The binder covers a patch of β-sheet on a methyltransferase from Monoglobus pectinilyticus. The patch has an exposed strand edge, an adjoining face of aromatic and aliphatic side chains, and charged residues around the rim. The starting design is a 66-residue minibinder that lays two helices across the face and one strand along the edge. All structures and binding outcomes described here come from computation, and none has been measured.

Target sequence: MYNDFSLIYDRFQEIDYREFINFYIEVFNRNNYEPHSIIDLGCGSGEITVLLGKKGYSVTGIDISSDMLSIAQNKAFDNGVDITFLNQDMTEFSVLDKADAVISSLDCINYLPCLNDVKETFSCVYESLKPNGIFIFDINSEYKLSNILGNNTFVYQDDEAYCVWECGYFPEDKVTSFELNFFVKDNSGKYDRYFEYQEEKLYSVRELQSIAEEEGFKKTDVFSDLSFEEPKQDSERIFFVLRK

Starting binder: SEEADLIRALKEDLRDLLDSPLDPDEQLAEIAALIREVGETFTAEALAAAGWQIVRFVDPDGRPVS

The predicted pose of the binder on its target:
């Protein structure tokens, strides 16, 4: 029995996956770039992946969790999109055919515990891209992880679920921890409790730009949230657009 | 402040309920009652200043109900 808590978590954060897709398309347009093949790196349960497939891209989804990929594969089948899914670690993945673009959505980079893992990931992405290819990823900013989430407790509720999200900020380690307790209504109207633990590493824009340049990316643009404005000190999500 | 200290004590009560041996339905009933009392007793600003945020109900599409 598969539970997609990432959908509940994203819903309570008011994530609109369509806005992410629109942003990616606008990045391509602004760069006069028309990709066909796209790797969705850290695809999870496949929300972004399926939407990219529906737009007509040739998509490969990569994730380390076989449980998430099982959900994603069913979702692709139910939506009539043909997507290749690979169970690989983003720090050491490889593909047979290079792609026009790589996308890593919804703070996947923050789950990498150290800069060396980021470096290994960027190296794999660089090798997986065709010449002049584009890599787009986003992070939760240091401001969001330390100040907005910080040591706060968030309580979310709707008709189907109740979530207690407890954050712990550890400045010495540059880590914010998440303890998520989900109470989800079953078919009988009773609640089951599920627990998730996650850690996100605080990375600065400068650190990530430096690694990208070291790994050979020629152009590194950064944008605030789902806009084309420069990040501010209080920007919560930061998008990086790297060109091979 | 005394208000912030009271709110922090209620955060500990929430933690205690989460760690309790109650079954999920009973835990949720107790947690929901605590959250309702907290929301009725303190302003959202006072809660946020003490590190609590109570998010209002959203519709099935994940958008806030205003």
């Amino acid at each position: 029995m598969y539970n997609d808590f990432s959908l509940i978590y994203d819903r309570f954060q008011e994530i609109d996956y369509r806005e992410f897709i629109n942003f990616y398309i606008e990045v391509f347009n602004r760069n006069n770039y028309e990709p066909h093949s796209i790797i969705d790196l850290g695809c999870g349960s496949g929300e972004i992946t399926v939407l990219l497939g529906k737009k007509g891209y040739s998509v490969t989804g990569i994730d380390i969790s076989s449980d998430m990929l099982s959900i994603a594969q069913n979702k692709a089948f139910d939506n009539g999109v043909d997507i290749t899914f690979l169970n690989q670690d983003m720090t050491e993945f490889s593909v047979l055919d290079k792609a026009d673009a790589v996308i890593s959505s919804l703070d996947c980079i923050n789950y990498l515990p150290c800069l060396n893992d980021v470096k290994e990931t960027f190296s794999c992405v660089y090798e997986s891209l065709k010449p002049n290819g584009i890599f787009i990823f986003d992070i939760n900013s240091e401001y969001k992880l330390s100040n907005i989430l910080g040591n706060n407790t968030f309580v979310y509720q709707d008709d189907e679920a109740y979530c207690v999200w407890e954050c712990g900020y550890f400045p010495e380690d540059k880590v914010t921890s998440f303890e998520l307790n989900f109470f989800v209504k079953d078919n009988s109207g009773k609640y089951d409790r599920y627990f998730e633990y996650q850690e996100e590493k605080l990375y600065s824009v400068r650190e990530l730009q430096s690694i990208a340049e070291e790994e050979g990316f020629k152009k590194t643009d950064v944008f605030s949230d789902l806009s084309f404005e420069e990040p501010k000190q209080d920007s919560e999500r930061i998008f990086f657009v790297l060109r091979k | 402040s005394e208000e912030a200290d009271l709110i922090r004590a209620l955060k500990e009560d929430l933690r205690d309920l989460l760690d309790s041996p109650l079954d999920p339905d009973e835990q949720l009933a107790e947690i929901a009652a605590l959250i309702r009392e907290v929301g009725e007793t303190f302003t959202a600003e006072a809660l946020a200043a003490a590190g609590w945020q109570i998010v209002r109900f959203v519709d099935p599409d994940g958008r806030p109900v205003s």

At the outset, L18 on the binder's first helix and L28 and I31 on its second gather around the target's F183, also reaching V164, Y162 and Y191 between them. The binder's R15 forms salt bridges with the target's E166 and E179. Binder residues G51, Q53 and V55 make backbone hydrogen bonds with the target's edge strand at T153 and V155.

## Trial 1: position 32

A32->D is superior to the starting design by the score. On the binder's second helix, alanine only grazes the target's Y162, whereas aspartate rests against it. The longer side chain probably fills a gap, and its carboxylate is a suitable partner for a tyrosine hydroxyl. The swap is carried forward.

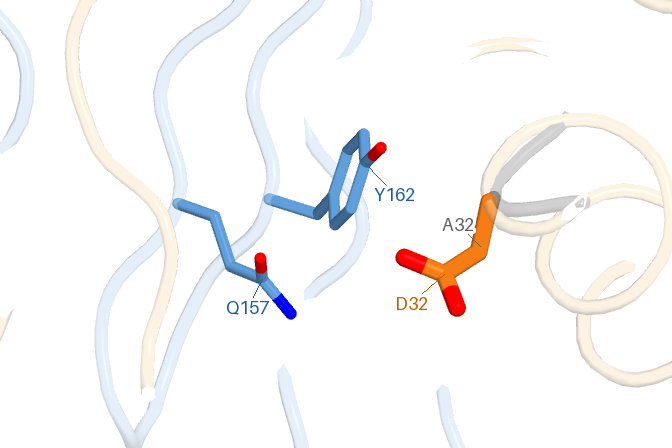
A32->D beside the target's Q157 and Y162, with the old side chain gray, the new one orange and target residues blue. In every panel, a dashed line is a polar contact in that particular model; the text counts only contacts that most of the models share.

## Trial 2: position 51

By the score, G51->L is far inferior to the best design so far. The glycine sits in the loop leading into the binder's strand and makes a backbone hydrogen bond with the target's T153. With leucine, no reliable binding pose emerges, so there are no new contacts to interpret. The loop may need a backbone shape that only glycine adopts easily, or there may be no room for a side chain. Glycine stays.

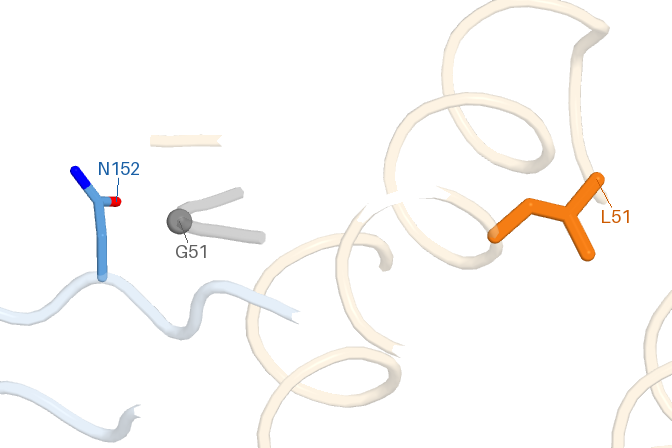
G51->L laid onto the earlier design's pose, with the target's N152.

## Trial 3: position 52

The swap W52->Q gives an inferior score and is dropped. Tryptophan, at the start of the binder's strand, lies against the target's T153, but glutamine finds no lasting partner. The pose shifts, the binder's G51 loses its backbone bond to T153, and its Q53 loses both the backbone bond to V155 and the contact with F154. Nonpolar contact here seems to hold the two strands in line, a job that a flexible amide does poorly.

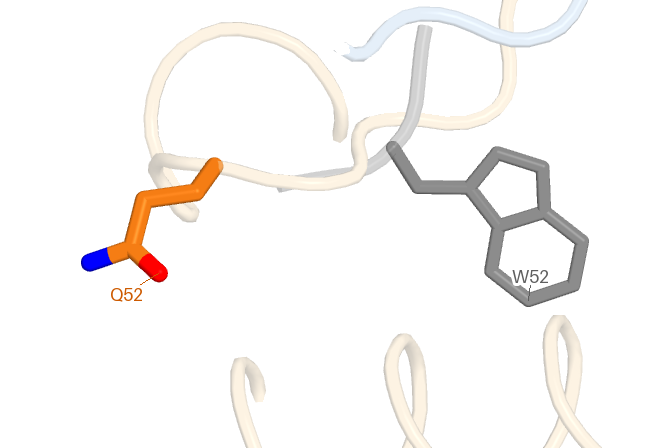
W52->Q with the old binder laid onto the new pose, where no target residue is close enough to be drawn.

## Trial 4: position 53

Q53->D leaves the score essentially unchanged and is not kept. Like glutamine, aspartate at this binder strand position touches the target's F154 and makes backbone hydrogen bonds with T153 and V155. Those bonds use no side-chain atoms, which may explain why a shorter, charged residue is tolerated.

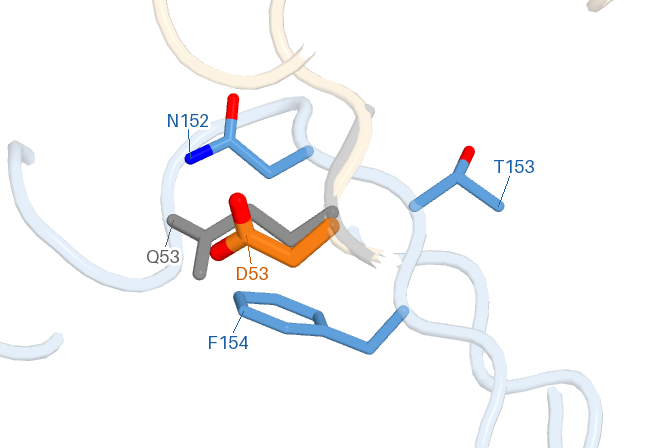
Q53->D with the target's N152, T153 and F154.

## Trial 5: position 35

With I35->K, the design is inferior by the score. Isoleucine on the binder's second helix sits against the target's V155. Lysine gives up that contact and hydrogen-bonds to the target's Q157 and Y162 instead. The binder also loses the contacts of D32 with Y162 and of W52 with T153. The new polar bonds apparently cannot make up for the lost packing, so isoleucine remains.

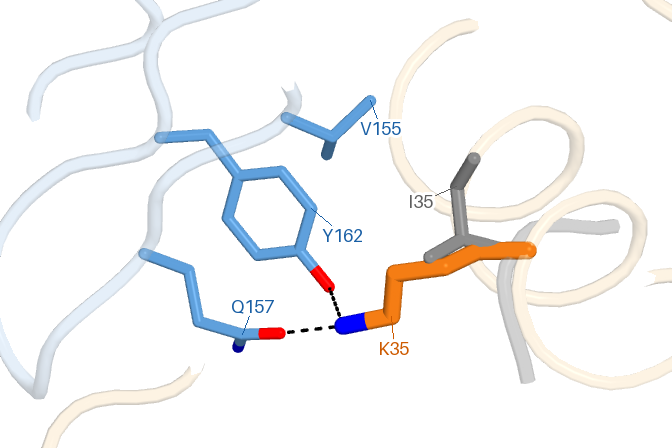
I35->K with the target's V155, Q157 and Y162.

## Trial 6: position 53

Q53->L scores about level with the best design so far. Leucine preserves the backbone bonds and the contact with the target's F154, and also reaches N152. Farther along the binder's strand, R56 gains a hydrogen bond to the target's Q157, and F57 settles against F12 and E14. The added contacts bring no clear predicted benefit, and the swap is set aside.

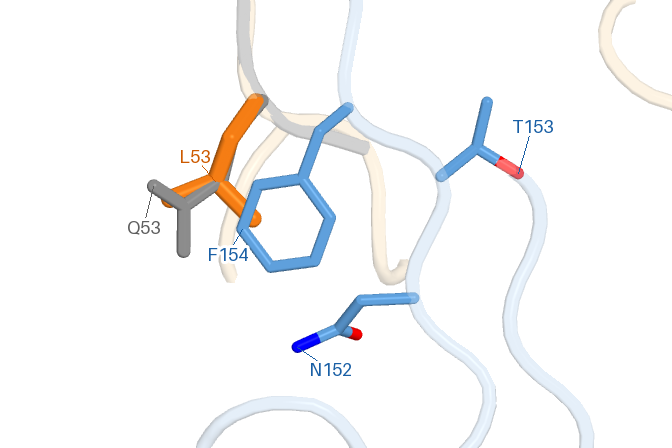
Q53->L with the target's N152, T153 and F154.

## Trial 7: position 54

The score hardly moves with I54->L. In the binder's strand, leucine makes fuller contact with the target's V155, which isoleucine only brushes. The binder's F57 gains contact with the target's F12, while its D32 loses contact with Y162. These changes may offset one another, or the two similar side chains may simply serve equally well. Isoleucine is retained.

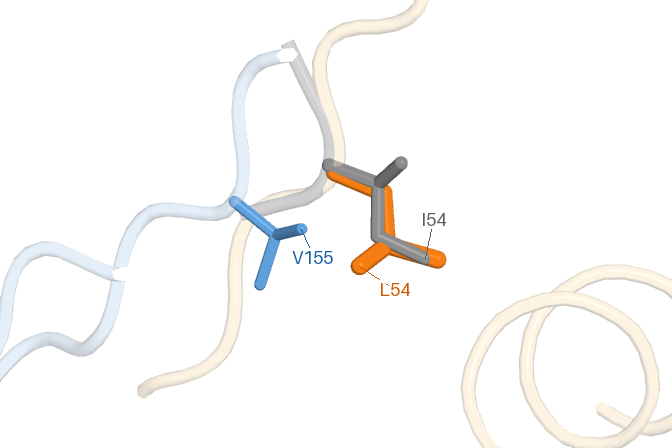
I54->L with the target's V155.

## Trial 8: position 24

P24->A is neither superior nor inferior by the score. Proline, near the start of the binder's second helix, lies against the target's D192 and R193. Alanine keeps both contacts and adds F183. A methyl group appears to be enough here, but it offers no advantage and is not adopted.

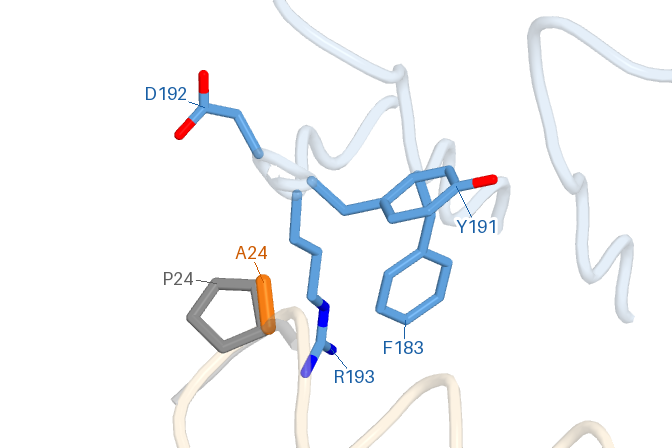
P24->A with the target's F183, Y191, D192 and R193.

## Trial 9: position 14

L14->K produces a design that is far inferior by the score. Leucine on the binder's first helix packs against the target's V164. Lysine still touches V164 and adds a salt bridge with E166, while the binder's W52 loses its contact with T153. The likely problem is placing a charge in a nonpolar setting, where shedding water can cost more than a salt bridge returns. Losing leucine may also loosen the binder's own core. The swap is discarded.

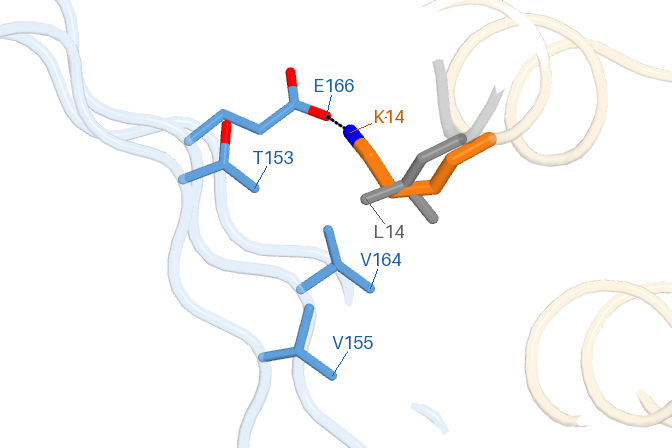
L14->K with the target's T153, V155, V164 and E166.

## Trial 10: position 53

Q53->H is superior by the score and joins A32->D in the best design so far. Histidine keeps the backbone bonds to the target's T153 and V155 and lies against both N152 and F154. The binder's R56 gains a hydrogen bond to the target's Q157, and its F57 meets F12. Leucine at position 53 made these same gains without improving the score, so the contacts alone do not explain the result. A flat, polar ring may fit better between an amide and an aromatic side chain.

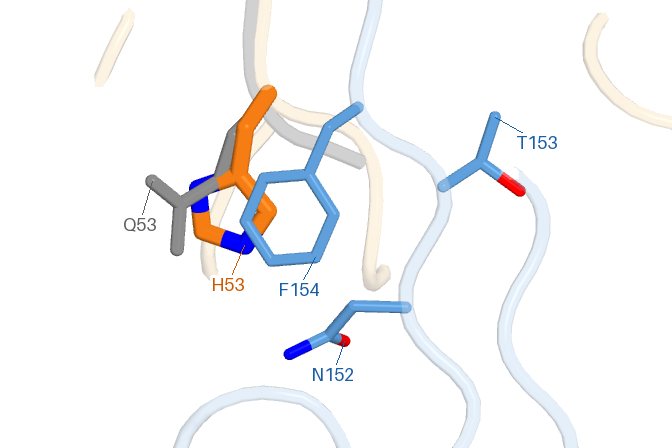
Q53->H with the target's N152, T153 and F154.

## Trial 11: position 24

By the score, P24->G is inferior, and proline stays. Glycine loses the contacts with the target's D192 and R193 and only skims F183 and Y191, although the binder's Q27 now rests against R193. Since alanine was tolerated, the proline ring itself seems dispensable. What glycine probably lacks is a small side chain to pack with and enough backbone stiffness to steady the start of the helix.

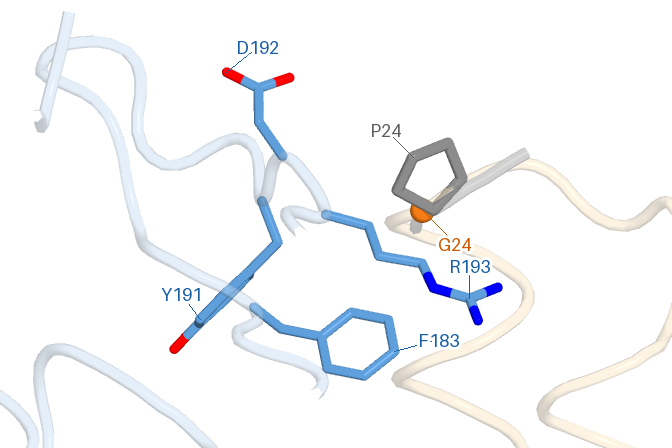
P24->G with the target's F183, Y191, D192 and R193.

## Trial 12: position 11

K11->H makes no real difference to the score. Lysine on the binder's first helix hydrogen-bonds to the backbone of the target's N151, whereas histidine bonds to T153. One polar contact replaces another, apparently as an even trade, and lysine is kept.

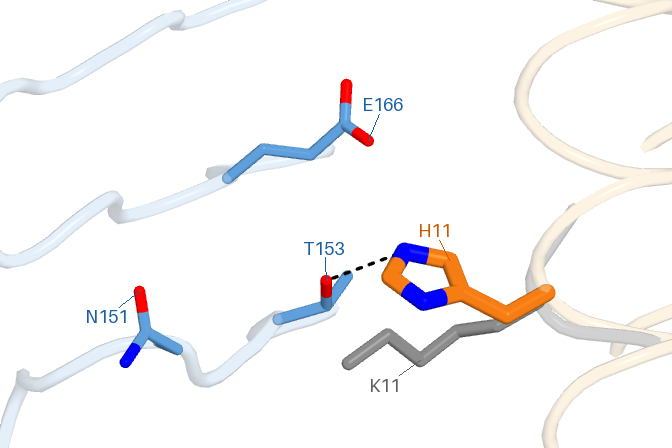
K11->H with the target's N151, T153 and E166.

## Trial 13: position 28

The design carrying L28->D is far inferior by the score. Leucine on the binder's second helix spans three target aromatics, Y162, F183 and Y191, and aspartate reaches only Y191. The binder's D32 also loses its packing on Y162. Added contacts from the binder's I31 to Y162 and from its Q27 to R193 do not rescue the design. A short, charged side chain probably leaves this hydrophobic patch poorly covered, and the swap is dropped.

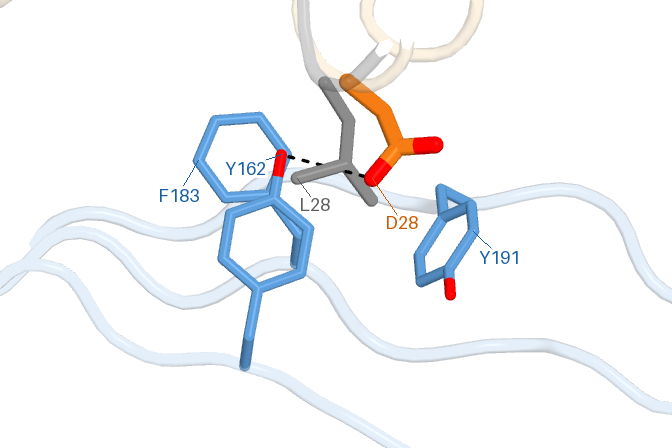
L28->D with the target's Y162, F183 and Y191.

## Trial 14: position 28

L28->F comes out roughly even with the best design so far. Phenylalanine covers the target's Y162, F183 and Y191 as leucine does. The binder's D25 gains a backbone-to-backbone hydrogen bond with Y191, while its D32 loses a hydrogen bond to Y162. Together with the aspartate result, this suggests that the site needs hydrophobic bulk, whether aliphatic or aromatic. Leucine remains.

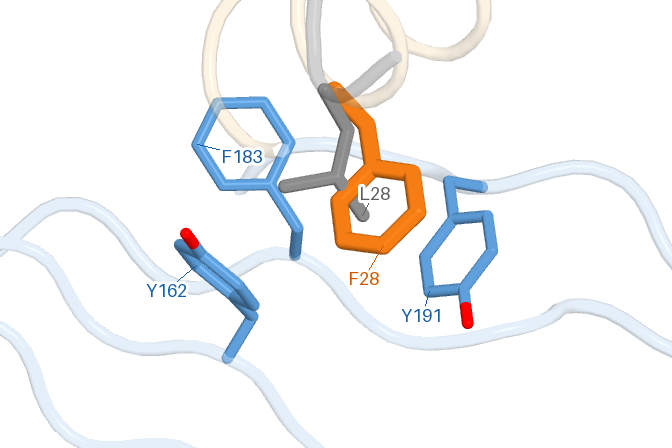
L28->F with the target's Y162, F183 and Y191.

## Trial 15: position 57

F57->E is inferior by the score and is not carried forward. In the best design so far, this phenylalanine in the binder's strand lies against the target's F12, E14 and Y156. Glutamate keeps the backbone bond to the target's Q157 but gives up those contacts, touching D158 and coming close to the negative charge of D159. The binder's R56 also loses its hydrogen bond to Q157. Lost ring packing and charge repulsion are both plausible causes, and this swap cannot separate them.

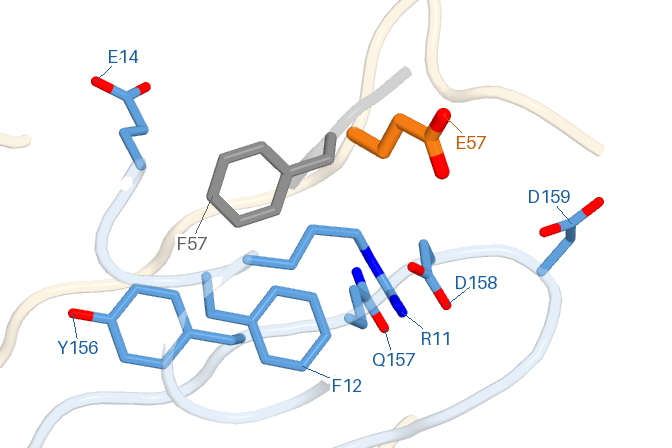
F57->E with the target's R11, F12, E14, Y156, Q157, D158 and D159.

## Trial 16: position 52

With W52->L, the score is superior, and the swap is kept. Leucine rests against the target's T153 as tryptophan did, while the binder's R56 loses its hydrogen bond to the target's Q157. The contacts do not account for the gain. Given the poorer result with glutamine, the position seems to favor a nonpolar side chain, and the more compact leucine may fit more comfortably.

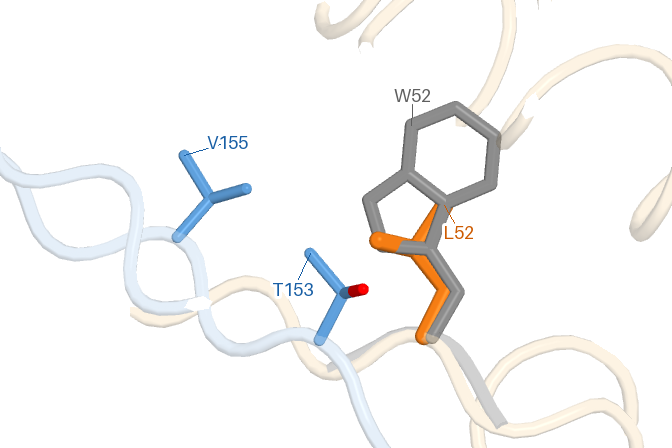
W52->L with the target's T153 and V155.

## The final design

The best design overall carries A32->D + W52->L + Q53->H. It is far superior to the starting design by the score, and its interface is predicted with confidence.

Final binder: SEEADLIRALKEDLRDLLDSPLDPDEQLAEIDALIREVGETFTAEALAAAGLHIVRFVDPDGRPVS

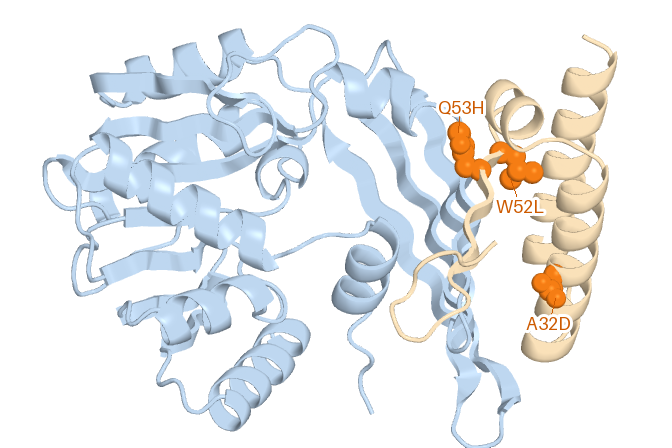
The whole final complex, with the target pale blue, the binder pale orange and the side chains that differ from the start shown as orange spheres.

## What this target wants

The predictions favor a binder that pairs a strand with the target's edge at T153, V155 and Q157. They favor glycine at binder position 51 and a nonpolar residue at 52, where leucine does best of those tried. Position 53 accepts varied side chains but prefers histidine beside the target's N152 and F154. At 57, phenylalanine against the target's F12 and Y156 is preferred to an acid near D158 and D159.

On the sheet face, the predictions favor hydrophobic cover: leucine at binder position 14 against the target's V164, isoleucine at 35 against V155, and leucine or phenylalanine at 28 against Y162, F183 and Y191. Aspartate suits binder position 32, where it hydrogen-bonds to Y162 in the final model, and 24 takes proline or alanine. The binder's R15, L18, D25, Q27, I31 and V55 also make contacts in both the starting and final models, but no trial tests their importance.

The changes to avoid are bulk at binder position 51, glycine at 24, and polar or charged replacements for the hydrophobic residues at 14, 28, 35, 52 and 57. At 14 and 35, predicted binding suffers even when the replacement brings a new salt bridge or hydrogen bond.